How can a small helical protein grip a surface where aromatic rings, charged side chains and exposed backbone lie side by side? Covering the greasy parts releases water, but any polar group buried along with them needs a new partner. That is the problem posed by a set of strands and loops on LptC, the periplasmic protein of the LPS export ABC transporter, from a Flavobacteriales bacterium.

Target sequence: MKYIIPLLAVVIMVSGCSNNYVLKQSTINEYQLSFEDINGIQFYNSHDIVLTNYEEVKSDKSTSKGNLNVNFDKQVDQVIIKANTKGRIIKDLGENKYAVSFEPDNTKQLVFGRRAKDDVFHLQAIEWKNGRGKVQYGDKVYFTHAGADECSLRFNLNRRFKENRKTHVAKGNKVK

Starting minibinder, 64 residues: NNIERLRRFLARMSKKERLDALGFFLWYHEEQLEEVGGADPSIRRQIEELIAAIKQMIEEVKNQ

Predicted complex (target, then binder):
């Protein structure tokens, strides 16, 4: 934990004068980003996303009447989206949620949604339990690693935008 | 014995990998417990025993 925290903090502090952003609703509002704008931004996941399916374990449980037999050595199906993988927001799902694709196959997508606590868009799941999520990915259901809900989306705003923000500095109202 | 099978499966994993696998199997079997309900008391009891063992293994690994 110590080495992860200092690394993340150093990246944030060093980038404090740069154009690296984490996707927040306030960022979308401040720069008046349409969905077309957002769809054109290159995003990167902030943390590894590891999705695991243990289908063969499930099937072996029901084979012995009166005796539970679990076969733990069946082959697992795993998807790994390493930190800083290129991602694209491909659909506005409403309710402050977006579908994000990290692969050319757009049927393979993950949902990121706004977390009220920090206004940041985080990986969403159908259900969360003990920090692990259940997600649909393509035609299968997978389970995330612990802490996957901390994954957010990073991007570089300056590469995409001339100043799009309308700023009005009030000159004051003098009384004579 | 399901507990012994699980221990063999985990034996070559790092601490982090073991905790991740145990967390998944805990969730998986808790769902199976709900699905079984009261329909098969023998199977339900065996799932409960496995869940208890997994919880204990998680604590053991955390203390390594």
């Amino acid at each position: 934990m110590k080495y992860i925290i200092p690394l993340l903090a150093v990246v944030i502090m060093v980038s404090g004068c740069s154009n690296n952003y984490v996707l927040k609703q306030s960022t979308i509002n401040e720069y008046q980003l349409s969905f077309e704008d957002i769809n054109g931004i290159q995003f990167y996941n902030s943390h590894d996303i590891v999705l695991t399916n243990y289908e063969e374990v499930k099937s072996d449980k029901s084979t012995s009447k009166g005796n539970l037999n679990v076969n733990f050595d069946k082959q697992v199906d795993q998807v790994i989206i390493k930190a800083n993988t290129k991602g694209r927001i491909i659909k506005d799902l409403g309710e402050n949620k977006y579908a994000v694709s990290f692969e050319p196959d757009n049927t393979k997508q993950l949902v990121f949604g706004r977390r009220a606590k920090d206004d940041v868009f985080h990986l969403q799941a159908i259900e969360w339990k003990n920090g692990r999520g259940k997600v649909q990915y393509g035609d299968k259901v997978y389970f995330t690693h612990a802490g996957a809900d901390e994954c957010s989306l990073r991007f570089n705003l300056n590469r995409r935008f001339k100043e799009n923000r309308k700023t009005h500095v009030a000159k004051g109202n003098k009384v004579k | 014995n399901n507990i012994e099978r699980l221990r063999r499966f985990l034996a070559r994993m790092s601490k982090k990998e073991r905790l991740d696998a145990l967390g998944f199997f805990l969730w998986y079997h808790e769902e199976q417990l709900e699905e079984v309900g009261g329909a098969d008391p023998s199977i339900r009891r065996q799932i409960e025993e496995l869940i208890a063992a997994i919880k204990q293994m998680i604590e053991e690994v955390k203390n390594q």

Every structure and outcome here is computed, not measured. Each round alters the working design, meaning the best so far, and all changes are to binder residues.

## Round 1

Does Glu30→Lys + Gln46→Asp cost us anything in binding? Yes, predicted binding is lost. Glu30, on helix 2, forms a salt bridge with target Lys129, while Gln46, on helix 3, hydrogen-bonds to the target backbone at Gly66 and Leu68. The variant cannot be placed reliably, but lysine would face a like charge, and aspartate is shorter and cannot donate a hydrogen bond. Either could be responsible, and both are dropped.

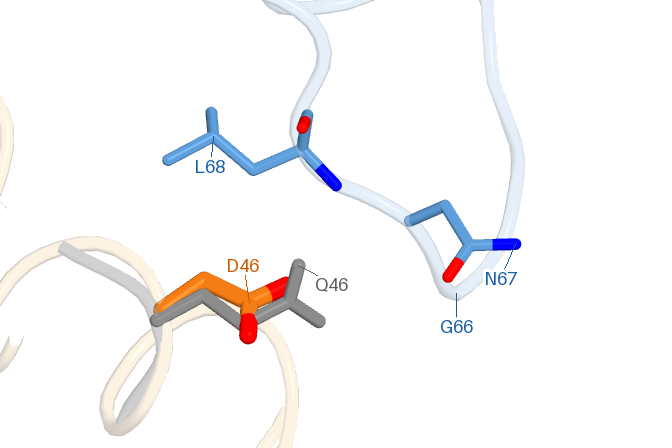
Gln46→Asp, overlaid on the earlier pose, with the old side chain gray, the new one orange, and target Gly66, Asn67 and Leu68 blue. These views use one predicted model apiece and draw its polar contacts as dashes; some don't hold up in repeat predictions, and the text doesn't count them.

## Round 2

Does Arg5→Leu make the association less stable? Yes, it is predicted to be less stable. Arg5, on helix 1, hydrogen-bonds to target Asn69 and lies against target Phe72. No dependable pose emerges, but leucine's inability to make that bond is a plausible cause. Arg5 stays.

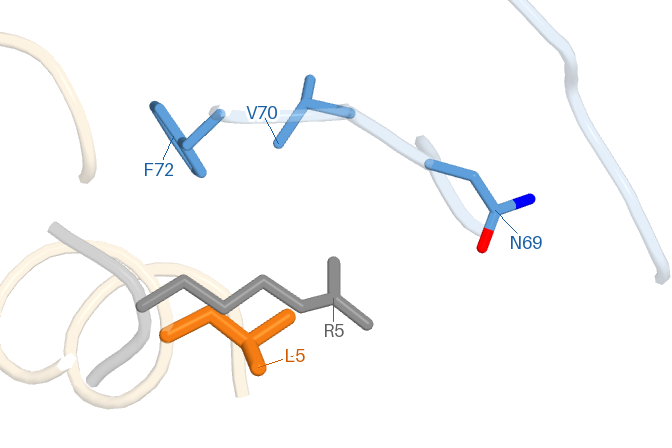
Arg5→Leu beside target Asn69, Val70 and Phe72.

## Round 3

Is the Phe9→Tyr + Trp27→Glu variant expected to bind less well than the working design? Yes, weaker binding is predicted. Phe9 rests on target Phe72 and Asp73, and Trp27 spreads across target Glu127, Lys129, Arg132, Gly133, Lys134 and Phe143. Losing the broad indole is the obvious suspect, though the variant's pose is uncertain and the new hydroxyl may also matter. Neither change is kept.

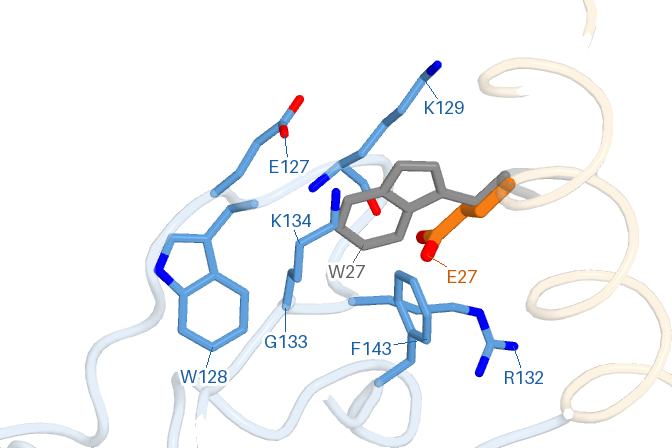
Trp27→Glu, overlaid on the earlier pose, near target Glu127, Lys129, Arg132, Lys134 and Phe143.

## Round 4

Does Phe24→Gln make this a better binder? Yes, it is predicted to. Glutamine on helix 2 keeps the old ring's contacts with target Tyr54 and Phe143, and adds hydrogen bonds to target Asn53 and the Tyr54 backbone. It probably satisfies polar groups that a ring cannot. Elsewhere, binder Arg5, Met13 and His29 gain contacts, while Ile47 eases off target Leu68. Gln24 joins the working design.

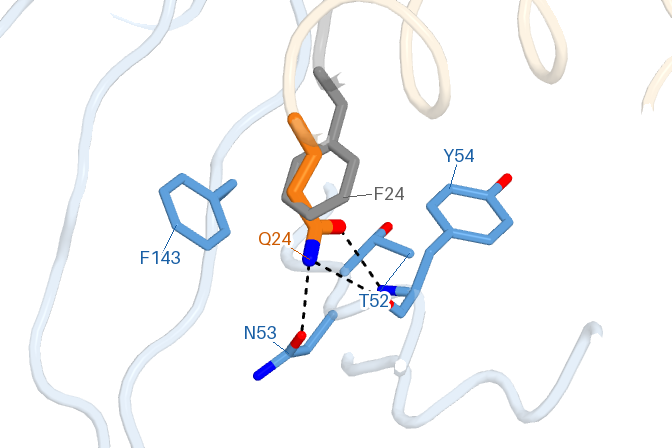
Phe24→Gln among target Thr52, Asn53, Tyr54 and Phe143.

## Round 5

Does Leu19→His + Gln46→Tyr cost any binding? Yes, predicted binding falls. Leu19 bonds to target Arg132 through its backbone, which histidine could also do. Tyrosine, however, lacks the amide with which Gln46 can pair with the target backbone. With no trustworthy pose, that explanation is tentative, and we discard both.

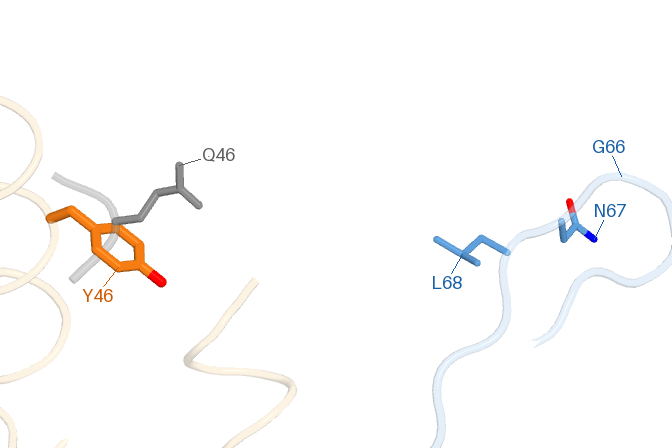
Gln46→Tyr beside target Gly66, Asn67 and Leu68.

## Round 6

Does Ile43→Val destabilize the association? No, computed stability is about the same. Isoleucine on helix 3 touches target Gly66, Asn67 and Leu68, whereas the smaller valine reaches only Gly66. Those extra contacts apparently contribute little. With nothing gained, Ile43 stays.

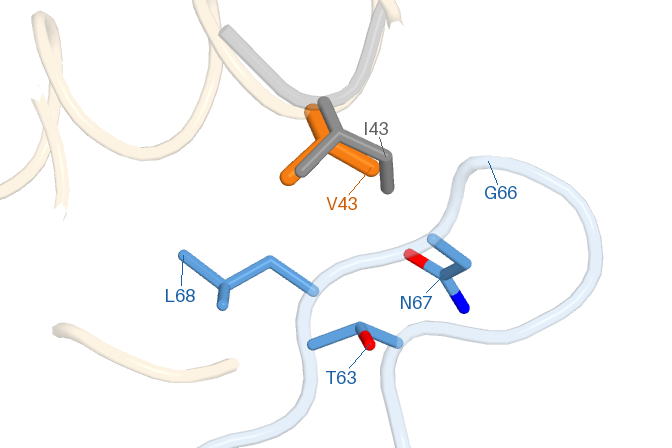
Ile43→Val near target Thr63, Gly66, Asn67 and Leu68.

## Round 7

Is weaker binding expected from Asp20→Asn? No, better binding is predicted. A salt bridge to target Arg132 becomes a hydrogen bond, contact with target His145 persists, and binder Glu30 gains a bond to target Asn130. A neutral amide may be cheaper to withdraw from water than a carboxylate. Asn20 is carried forward.

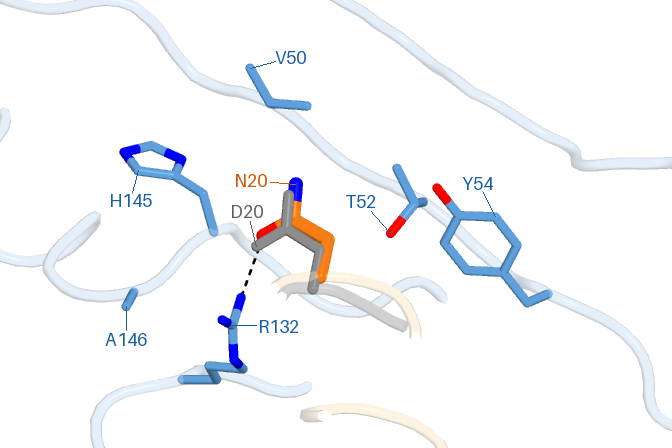
Asp20→Asn near target Tyr54, Arg132 and His145.

## Round 8

Does Phe9→Glu + Phe25→Leu + Ile47→Met make a better binder? No, the prediction is a far worse one. Both binder rings lie against target Tyr54 and Phe72, while Ile47 only grazes target Leu68. The variant finds no convincing placement. Replacing one ring with a charge and shrinking the other probably dismantles an aromatic cluster, although the three effects cannot be separated. All are dropped.

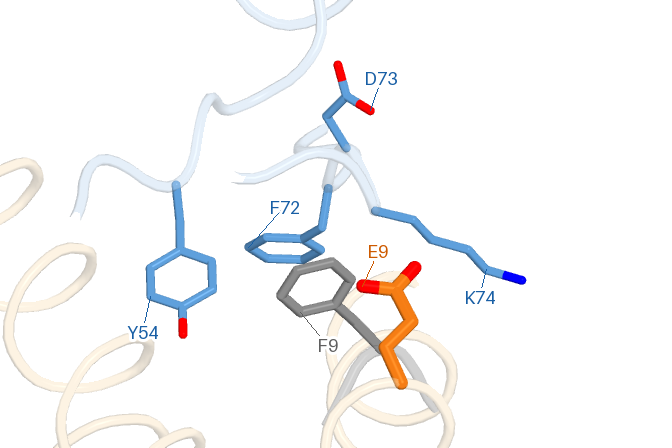
Phe9→Glu, overlaid on the earlier pose, with target Tyr54, Phe72, Asp73 and Lys74.

## Round 9

Does Ala21→Pro + Leu26→Gln + Glu31→Ala cost us binding? Yes, modelled binding weakens. Position 21 still meets target Tyr54 and position 26 remains marginal, but alanine forfeits Glu31's salt bridge to target Lys134, even as it removes a like charge near target Glu127. Binder Phe9 and Met13 also lose contacts, perhaps because proline distorts helix 2. The working design stands.

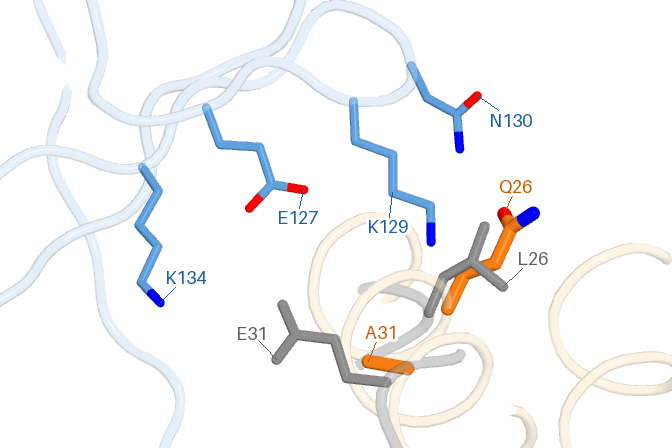
Glu31→Ala and Leu26→Gln near target Glu127, Lys129, Asn130 and Lys134.

## Round 10

Does Leu6→Gln make the association less stable? Yes, much less stable in the prediction. Leucine sits against target Phe72, whereas glutamine merely brushes target Lys74. The binder shifts, and its Asn2 loses both bonds to the target backbone at Leu68 and Val70. This suggests that the hydrophobic contact holds helix 1 in register. Leu6 stays.

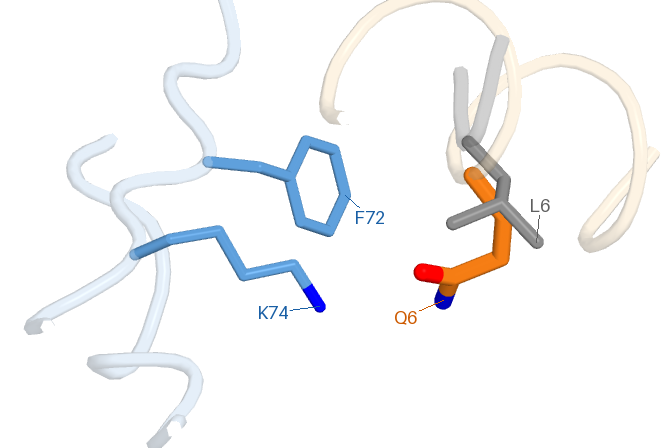
Leu6→Gln beside target Phe72 and Lys74.

## Round 11

Is the Leu6→Glu + Phe25→Tyr + Gln46→Lys variant expected to bind less well? Yes, far weaker binding is predicted. Leu6 and Phe25 both touch target Phe72, so the changes would bring a charge and a hydroxyl to a greasy patch, besides removing Gln46's amide. The pose is unresolved. Round 10 casts suspicion on position 6 without clearing the others, and none is kept.

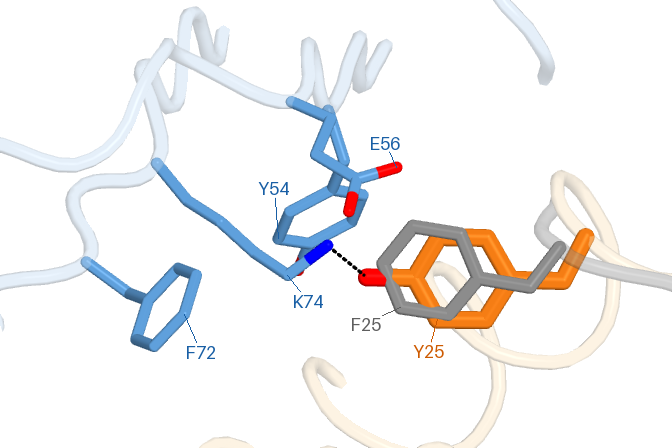
Phe25→Tyr among target Tyr54, Glu56, Phe72 and Lys74.

## Round 12

Does Asn2→Lys improve the binder? No, it is predicted to be worse. Asparagine, at the start of helix 1, bonds to the target backbone at both Leu68 and Val70, while lysine keeps only the Leu68 bond. An amide both donates and accepts, which probably suits exposed strand backbone better than an amine does. Asn2 stays.

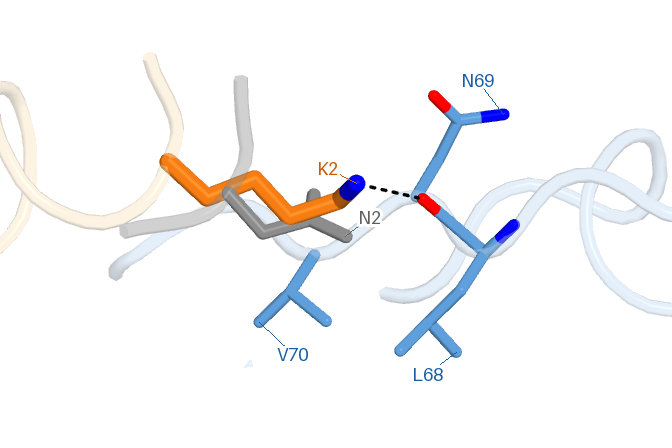
Asn2→Lys alongside target Leu68, Asn69 and Val70.

## Round 13

Does Met13→Phe + Leu19→Phe carry a cost? Yes, predicted binding declines. Met13 reaches target Tyr54 from a binder loop, but the stiffer phenylalanine finds no lasting contact. Position 19 keeps its backbone bond to target Arg132, so the lost methionine contact is the more visible explanation, though unproven. Both changes are set aside.

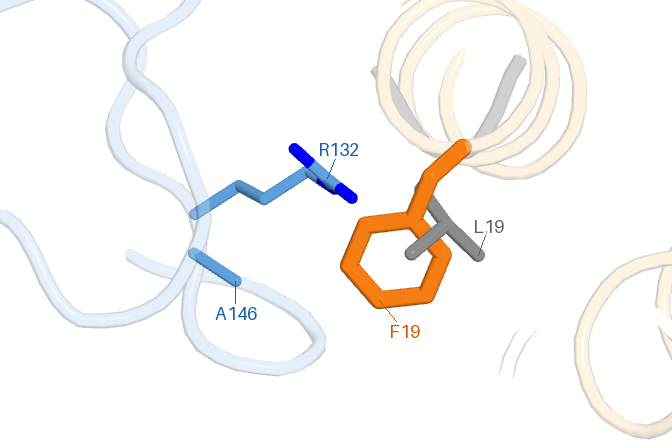
Leu19→Phe near target Arg132 and Ala146.

## Round 14

Does Tyr28→Asn + His29→Phe + Ser42→Asn destabilize the association? No, the modelled association becomes more stable. Phe29 gives up histidine's hydrogen bond to target Glu56 but extends its packing to target Phe72. Positions 28 and 42 loosen their holds on target Glu56 and Gly66, respectively, while binder Gln32 gains bonds to target Glu56 and Lys58. A larger aromatic cluster may help, but the credit belongs to the set, and all three are adopted.

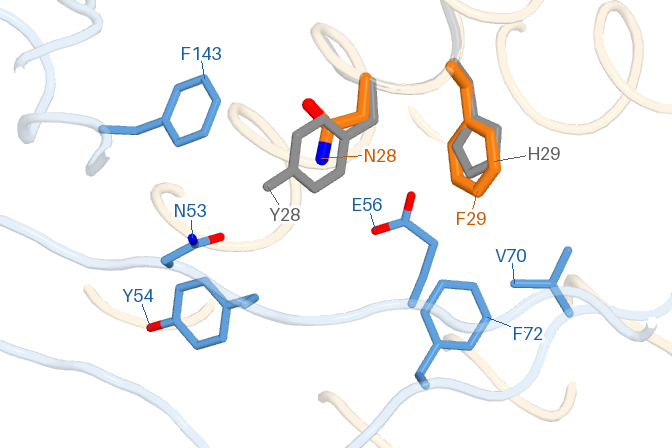
His29→Phe and Tyr28→Asn near target Glu56, Val70, Phe72 and Phe143.

## Round 15

Is weaker binding expected from Leu6→Glu alone? Yes, much weaker binding is predicted. Glutamate forms a salt bridge with target Lys74, but leaves target Phe72 and approaches the like charge of target Glu56. As with glutamine, the binder shifts and Asn2 loses its backbone partners. An ion pair seems a poor substitute for nonpolar packing here, so leucine remains.

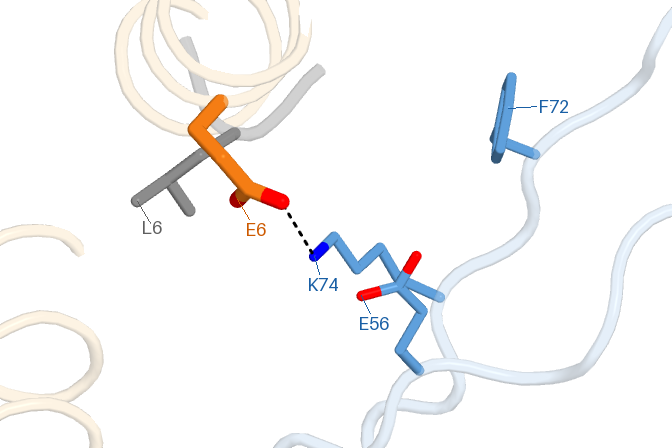
Leu6→Glu among target Glu56, Phe72 and Lys74.

## Round 16

Does Lys16→Phe + Gln32→Asp make a better binder? Yes, by prediction it does. Lys16 has no regular partner, whereas phenylalanine settles onto target Val50 and His145. Farther along helix 2, Asp32 trades glutamine's hydrogen bonds for a salt bridge with target Lys58, despite the nearby charge of target Glu56. The added packing, the ion pair or both may account for the gain, and both changes enter the working design.

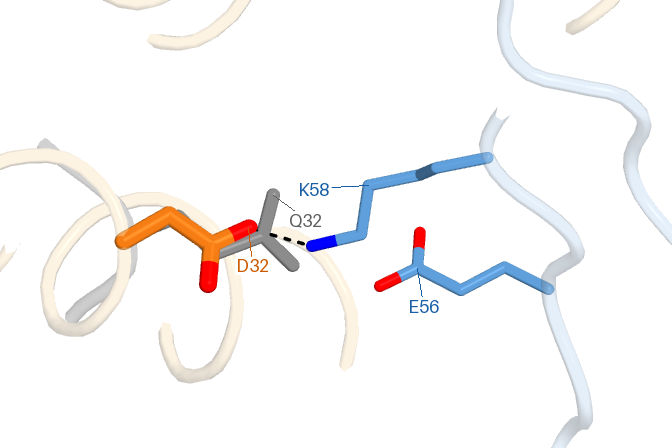
Gln32→Asp beside target Glu56 and Lys58.

## Round 17

Does Phe9→Gln + Leu19→Val cost us anything? Yes, the predicted loss of binding is large. Phe9 spans target Tyr54, Phe72, Asp73 and Lys74, while glutamine retains only Phe72, adding a bond to its backbone. Valine preserves the backbone bond to target Arg132, so the missing ring is the likelier cause, though it is not tested alone. We keep neither.

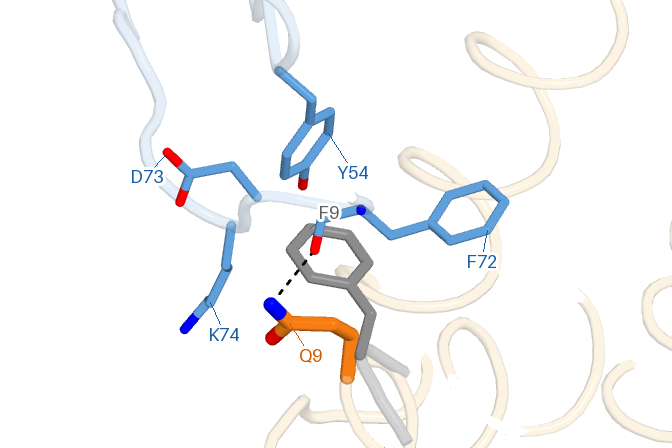
Phe9→Gln with target Tyr54, Phe72, Asp73 and Lys74.

## Round 18

Does Phe16→Thr + Asp32→Trp make the association less stable? Yes, computed stability drops. Threonine loses the contacts with target Val50 and His145, and tryptophan exchanges the salt bridge to target Lys58 for packing against target Lys61, Leu68 and Val70. The new surface apparently fails to repay the losses, so Phe16 and Asp32 stay.

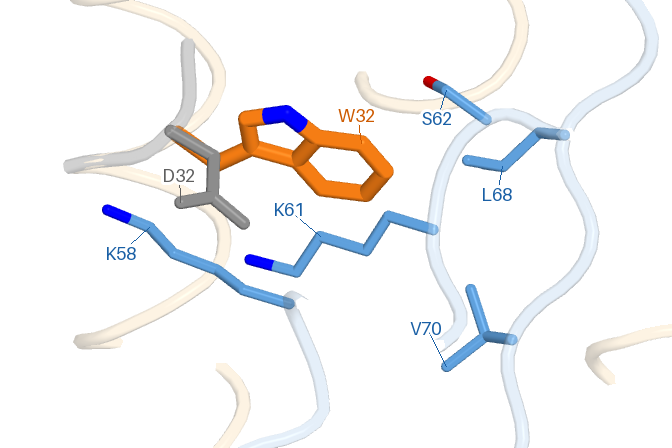
Asp32→Trp near target Lys58, Lys61, Ser62, Leu68 and Val70.

## The resulting design

The best design is the one from round 16, predicted to bind far better than the start and modelled with a confident interface. It carries Lys16→Phe + Asp20→Asn + Phe24→Gln + Tyr28→Asn + His29→Phe + Gln32→Asp + Ser42→Asn.

Final sequence: NNIERLRRFLARMSKFERLNALGQFLWNFEEDLEEVGGADPNIRRQIEELIAAIKQMIEEVKNQ

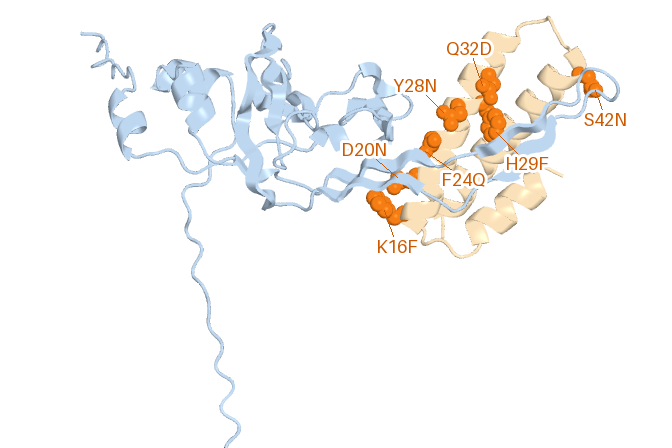
The whole final complex, with the target pale blue, the binder pale orange, and side chains that differ from the start as orange spheres.

The predictions favor a nonpolar cluster around target Tyr54 and Phe72, supplied by binder Leu6, Phe9, Met13, Phe25 and Phe29. The evidence is clearest for Leu6, since the others change only in combination. With the same caveat, they favor a broad ring at binder position 27, another at 16 against target Val50 and His145, and acids at 30, 31 and 32 facing target lysines.

Around that cluster, they favor hydrogen-bonding side chains: Asn2 and probably Gln46 along the target backbone, Arg5 at target Asn69, Asn20 at target Arg132, and Gln24 at target Asn53 and Tyr54. They argue against a polar or charged residue at position 6, against stripping rings from the cluster, and against trading a well-placed amide for a charge at position 2 or 20, even when that charge makes a salt bridge.